Student: The target is a cupin domain-containing protein from Enterobacteriaceae. Its site mixes greasy side chains, charged groups and strand edges. How does a minibinder cover the first while satisfying the others?

The target sequence: MSADERQPVRINTQEAANWHGQPQRQVCPLFSGTSETVLLQKIAPGERIFCAPLVGGAEILLLQGELHAPEGCYGAGSWMRFPPDDMPALMATASRALFYLKTGHLSPTTLTGATL

The starting binder: HNFYFEFNRPFSFADVFEDFFAKNPDAESFFKIRRSGDGDYPKFFMEFNPDKPMTEEQAKEFYRLMKDAFGEDFAEYFKFFMRKFGFDFEIEQ

Tutor: The starting design pairs backbones with the target around Val9 to Thr13 and Trp79 to Arg81, with helices alongside. Every structure and change in binding here is computed, not measured. Each trial mutates the template, meaning the best binder so far.

Student: What does asparagine in place of Phe13, in the first helix, do?

Tutor: It scores below the template. Phenylalanine lies against the target's Glu59, Leu61, Trp79 and Tyr100, whereas asparagine only grazes His105. A small polar group probably cannot cover that largely nonpolar patch.

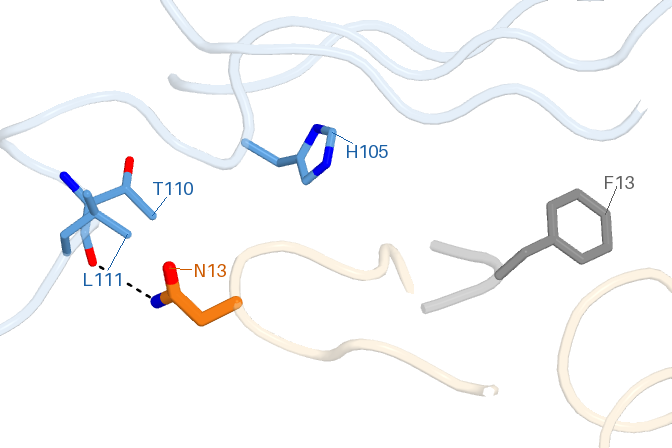
Asparagine in place of Phe13 near target His105, Thr110 and Leu111, with the old binder overlaid on the new pose, the old side chain gray, the new orange and target residues blue. In every panel, a dashed line is a polar contact in that particular model; the discussion ignores those that don't recur across predictions.

Student: Next door, leucine in place of Ala14?

Tutor: The predicted effect is neutral. Alanine rests on target Trp79, while leucine merely brushes it, Glu59 and Arg81. The extra bulk seems to find nothing to fill.

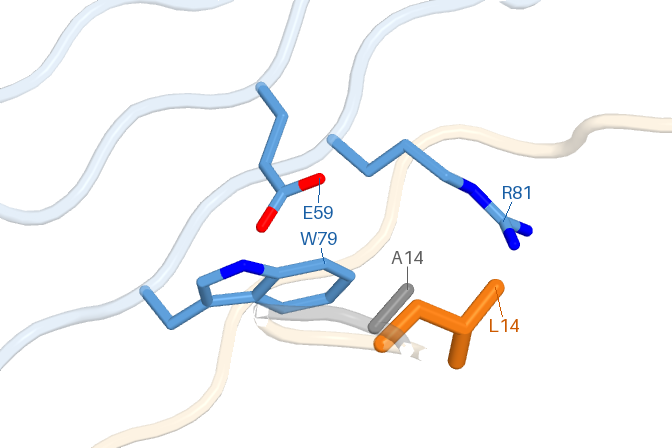
Leucine in place of Ala14, with target Glu59, Trp79 and Arg81.

Student: And tyrosine in place of Phe5 with glycine in place of Glu47, both on strands?

Tutor: Together they score far below the template. Tyrosine keeps the backbone bond to target Ile11 and the contacts with Leu30 and Leu40, adding Thr13. Glycine loses target Tyr74. A hydroxyl among leucines could be costly, as could a floppy glycine in a strand, but this trial cannot separate them.

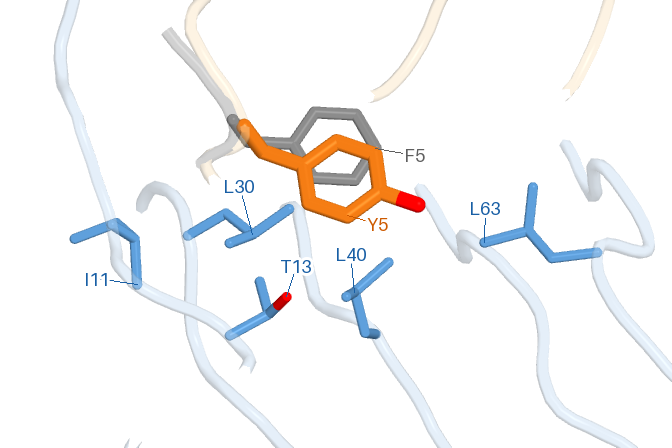
Tyrosine in place of Phe5, with target Ile11, Thr13, Leu30, Leu40 and Leu63.

Student: How about methionine in place of Phe13, plus arginine in place of Lys43 on the third strand?

Tutor: The predicted effect is positive, and this becomes the template. Methionine still covers target Leu61 and Trp79, though not Tyr100. Arginine keeps lysine's salt bridges to target Glu71 and Asp86, stays against Phe82 and also reaches Pro88. Both preserve their position's chemistry, and either could be responsible.

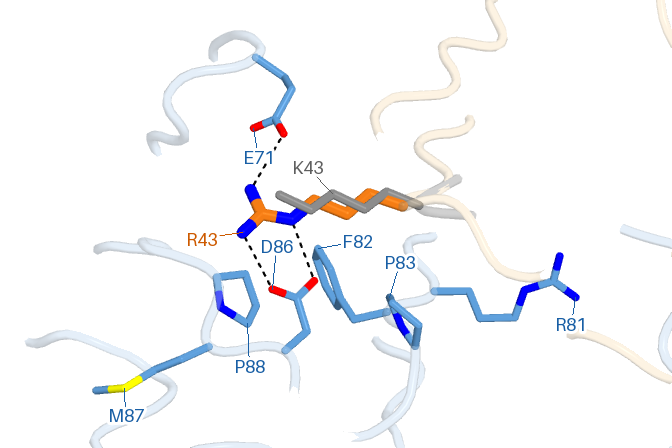
Arginine in place of Lys43, with target Glu71, Phe82, Asp86 and Pro88.

Student: What about glutamate in place of Phe5 and glutamate in place of Arg43?

Tutor: The predicted effect is strongly negative. Position 5 gives up target Leu30 and Tyr100. Position 43 loses its salt bridges and sets a negative charge beside target Asp86. Lost nonpolar cover and repulsion are both plausible causes.

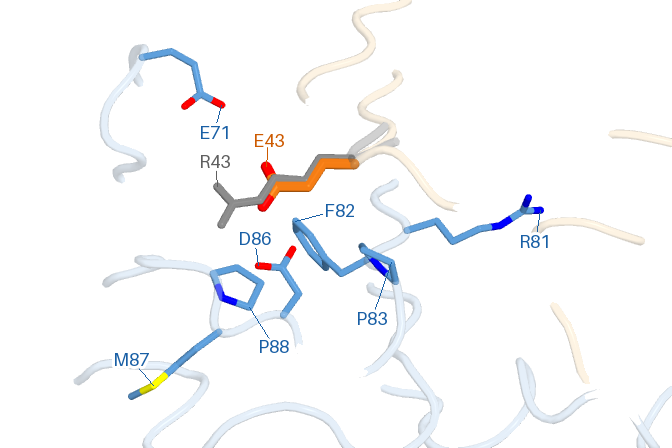
Glutamate in place of Arg43, with target Glu71, Phe82, Asp86 and Pro88.

Student: In the amino-terminal loop, tyrosine in place of Phe3?

Tutor: That scores below the template. The contacts with target Thr13 and Gln14 survive, but a hydrogen bond to Asn12 goes and, farther off, binder Arg34 releases target Glu71. Why a hydroxyl should cause this is unclear.

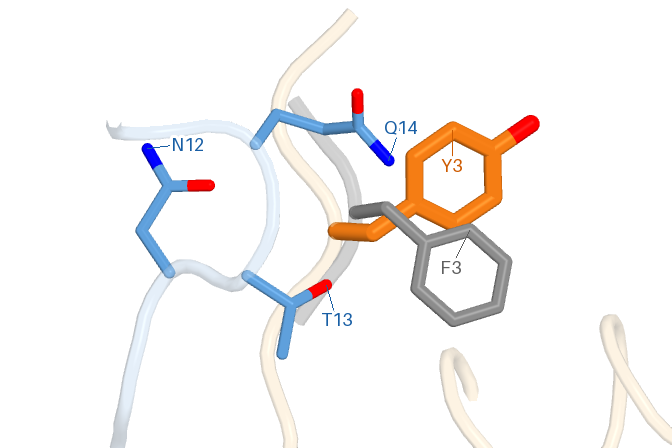
Tyrosine in place of Phe3, with target Asn12, Thr13 and Gln14.

Student: On the second strand, glutamate in place of Ser36?

Tutor: It scores level with the template. Serine's hydrogen bond to target Glu71 gives way to neighboring like charges. Binder Arg43 loses its salt bridge to Glu71, but binder Arg34 forms one, which may compensate.

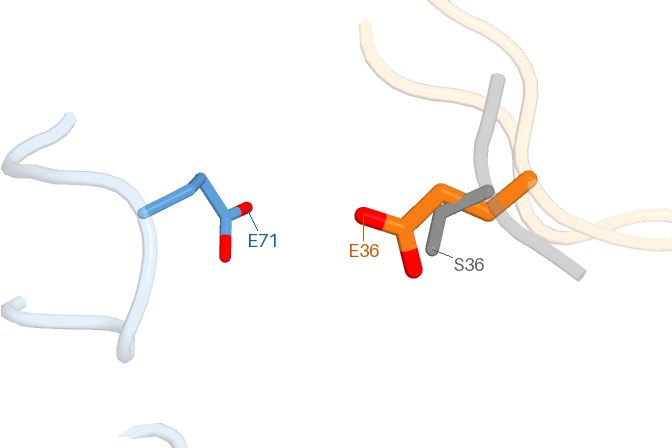
Glutamate in place of Ser36, with target Glu71.

Student: Suppose we put phenylalanine in place of Arg43.

Tutor: The predicted effect is negative. The ring touches target Met80 and Phe82 but cannot form arginine's salt bridges with Glu71 and Asp86. This single mutation suggests that positive charge matters more here than nonpolar contact.

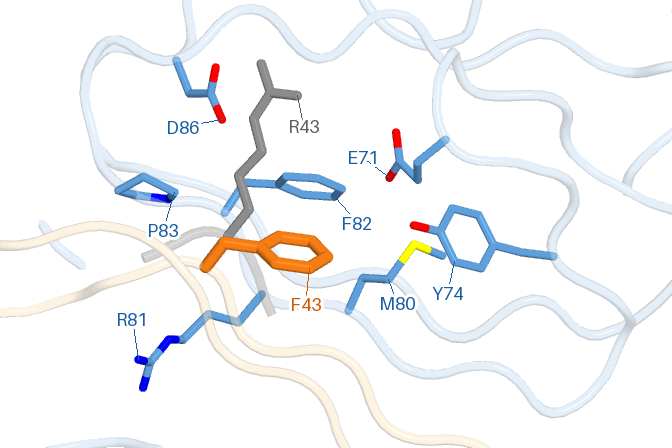
Phenylalanine in place of Arg43, with target Glu71, Met80, Phe82 and Asp86.

Student: And threonine in place of the neighboring Phe44?

Tutor: This scores above the template and replaces it. Threonine keeps the backbone pairing with target Arg81 and the contact with Trp79, while losing Leu116. The contacts don't explain the gain, though a beta-branched residue may steady the strand.

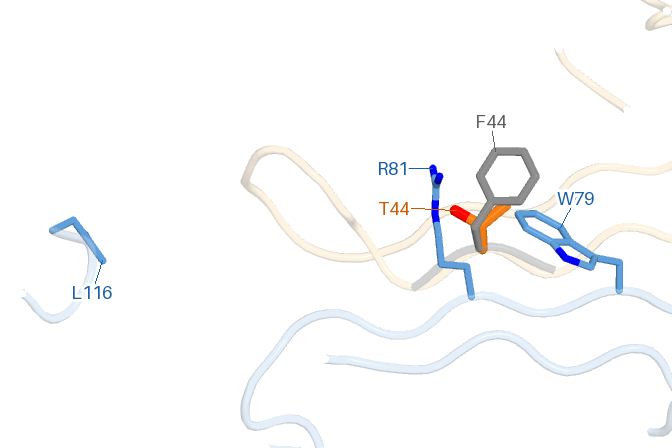
Threonine in place of Phe44, with target Trp79, Arg81 and Leu116.

Student: Back near the amino terminus, aspartate in place of Asn2?

Tutor: The prediction hardly moves. The two are similar in shape and both hydrogen bond to target Asn12, so the charge appears tolerated.

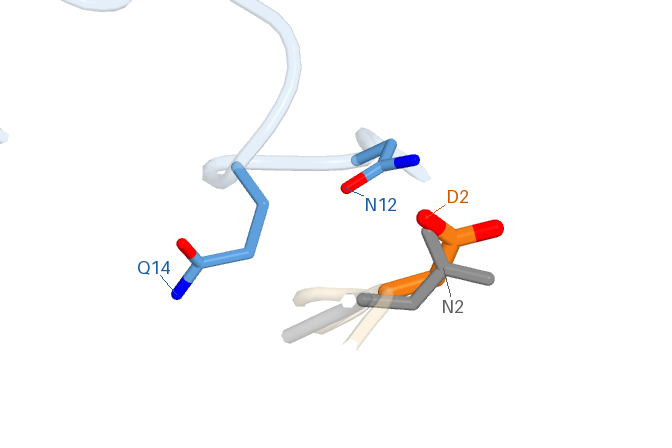
Aspartate in place of Asn2, with target Asn12 and Gln14.

Student: What does proline in place of Phe48 do to the third strand?

Tutor: Its predicted effect is negligible. Phenylalanine only skims target Gly77, and proline settles against it. The ring seems to contribute little.

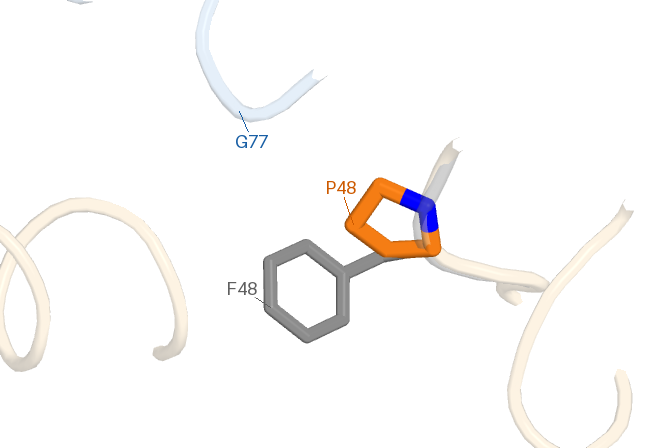
Proline in place of Phe48, with target Gly77.

Student: And alanine in place of Glu47?

Tutor: It scores about the same, despite losing target Tyr74 and only grazing Ser78. Glutamate therefore looks dispensable, and the earlier drop more likely came from Tyr5 or from glycine's flexibility.

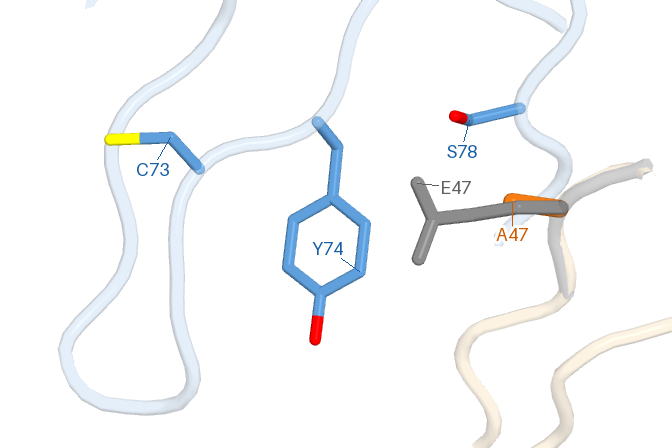
Alanine in place of Glu47, with target Cys73, Tyr74 and Ser78.

Student: How do isoleucine in place of Phe7 and alanine in place of Pro10 fare?

Tutor: Their combined predicted effect is neutral. Isoleucine keeps the first strand's backbone bond to target Val9 and touches Leu30, but loses side-chain contact with Val9 and Phe31. In the following loop, alanine gains a backbone hydrogen bond to target Lys102, where proline has no stable contact. The changes may offset each other.

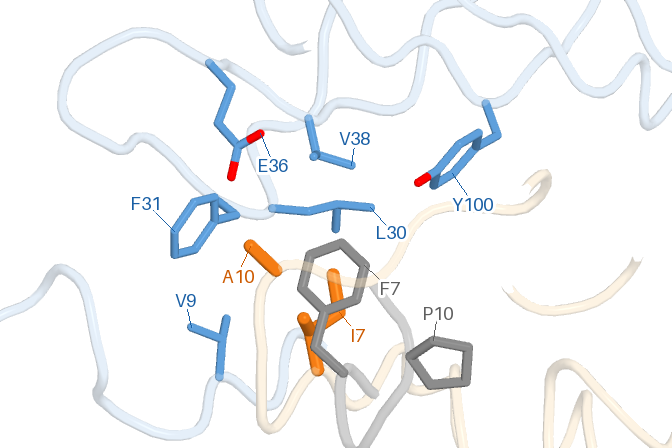
Isoleucine in place of Phe7 and alanine in place of Pro10, with target Val9, Leu30 and Phe31.

Student: Within that loop, proline in place of Arg9 with alanine in place of Pro10?

Tutor: They score alongside the template. Neither original residue holds the target steadily. Pro9 meets target Val9, Phe31 and Lys102, and Ala10 is scarcely involved, while binder Phe11 loses its hydrogen bond to target Tyr100. New contacts need not bring a net gain.

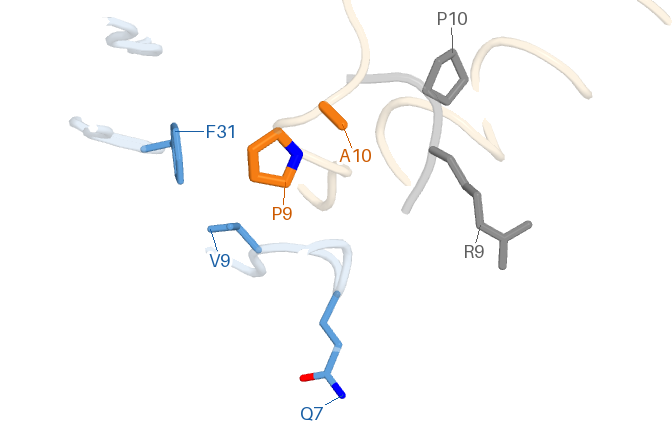
Proline in place of Arg9 and alanine in place of Pro10 near target Gln7, Val9 and Phe31, with the old binder overlaid on the new pose.

Student: In the third helix, isoleucine in place of Phe81?

Tutor: The predicted effect is positive, making this the template. Phenylalanine lies over target Ala76 and Gly77, whereas isoleucine meets Leu63, perhaps a better partner for a branched nonpolar group. Contacts also shift around target Asn12, so the cause may not be wholly local.

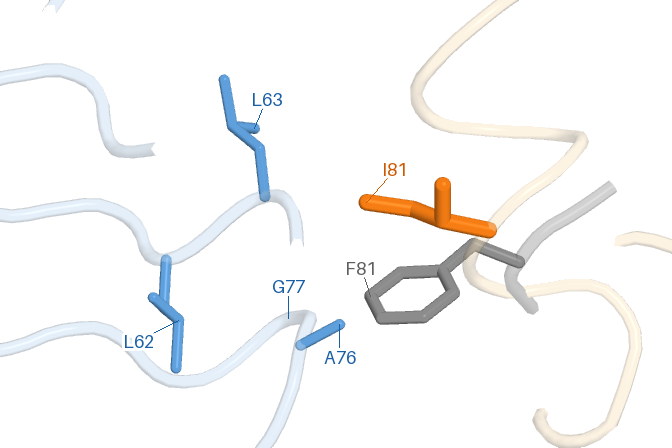
Isoleucine in place of Phe81, with target Leu62, Leu63, Ala76 and Gly77.

Student: What about leucine in place of Phe3 and valine in place of Met46?

Tutor: The pair scores below the template. Leucine retains the backbone bonds to target Thr13 but loses side-chain contact with it and Leu40. Valine, like methionine, pairs with and touches target Trp79. The visible loss points to position 3, without isolating it.

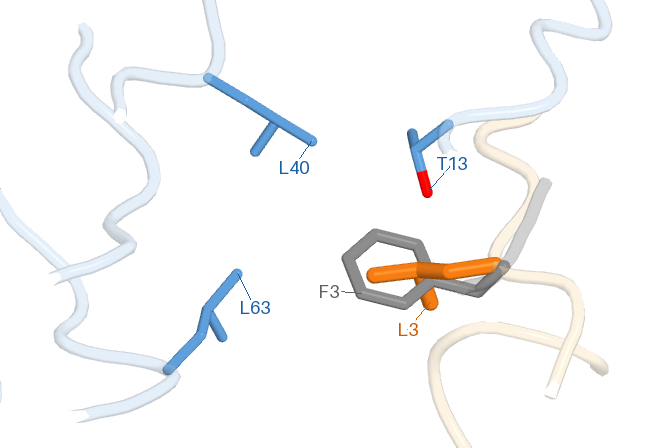
Leucine in place of Phe3, with target Thr13, Leu40 and Leu63.

Student: Which design comes out best, then?

Tutor: The one carrying Met13, Arg43, Thr44 and Ile81. It scores far above the start, with a confidently predicted interface.

Its sequence: HNFYFEFNRPFSMADVFEDFFAKNPDAESFFKIRRSGDGDYPRTFMEFNPDKPMTEEQAKEFYRLMKDAFGEDFAEYFKFIMRKFGFDFEIEQ

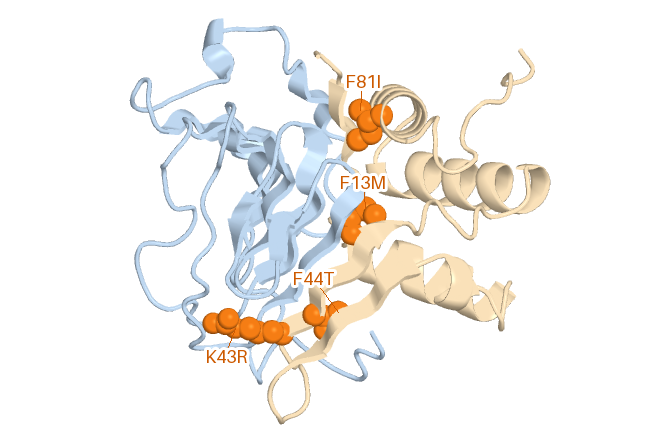
The final complex, with the target pale blue, the binder pale orange and side chains that differ from the start as orange spheres.

Student: What does this target want from a binder?

Tutor: The predictions favor backbone pairing along both edges: binder positions 3, 5 and 7 with target Thr13, Ile11 and Val9, and binder positions 44 and 46 with target Arg81 and Trp79. They favor a nonpolar residue at 13 over target Leu61 and Trp79, a positive charge at 43 between target Glu71 and Asp86, threonine at 44, and isoleucine at 81 against target Leu63. Phenylalanine remains the preferred choice at 3 and 5, although position 5 changes only alongside other mutations.

Binder positions 2, 14, 36, 47 and 48 tolerate at least some substitution. The predictions argue against a small polar residue at 13, tyrosine at 3 and removing the positive charge at 43, and more tentatively against polar groups at 5 or glycine at 47.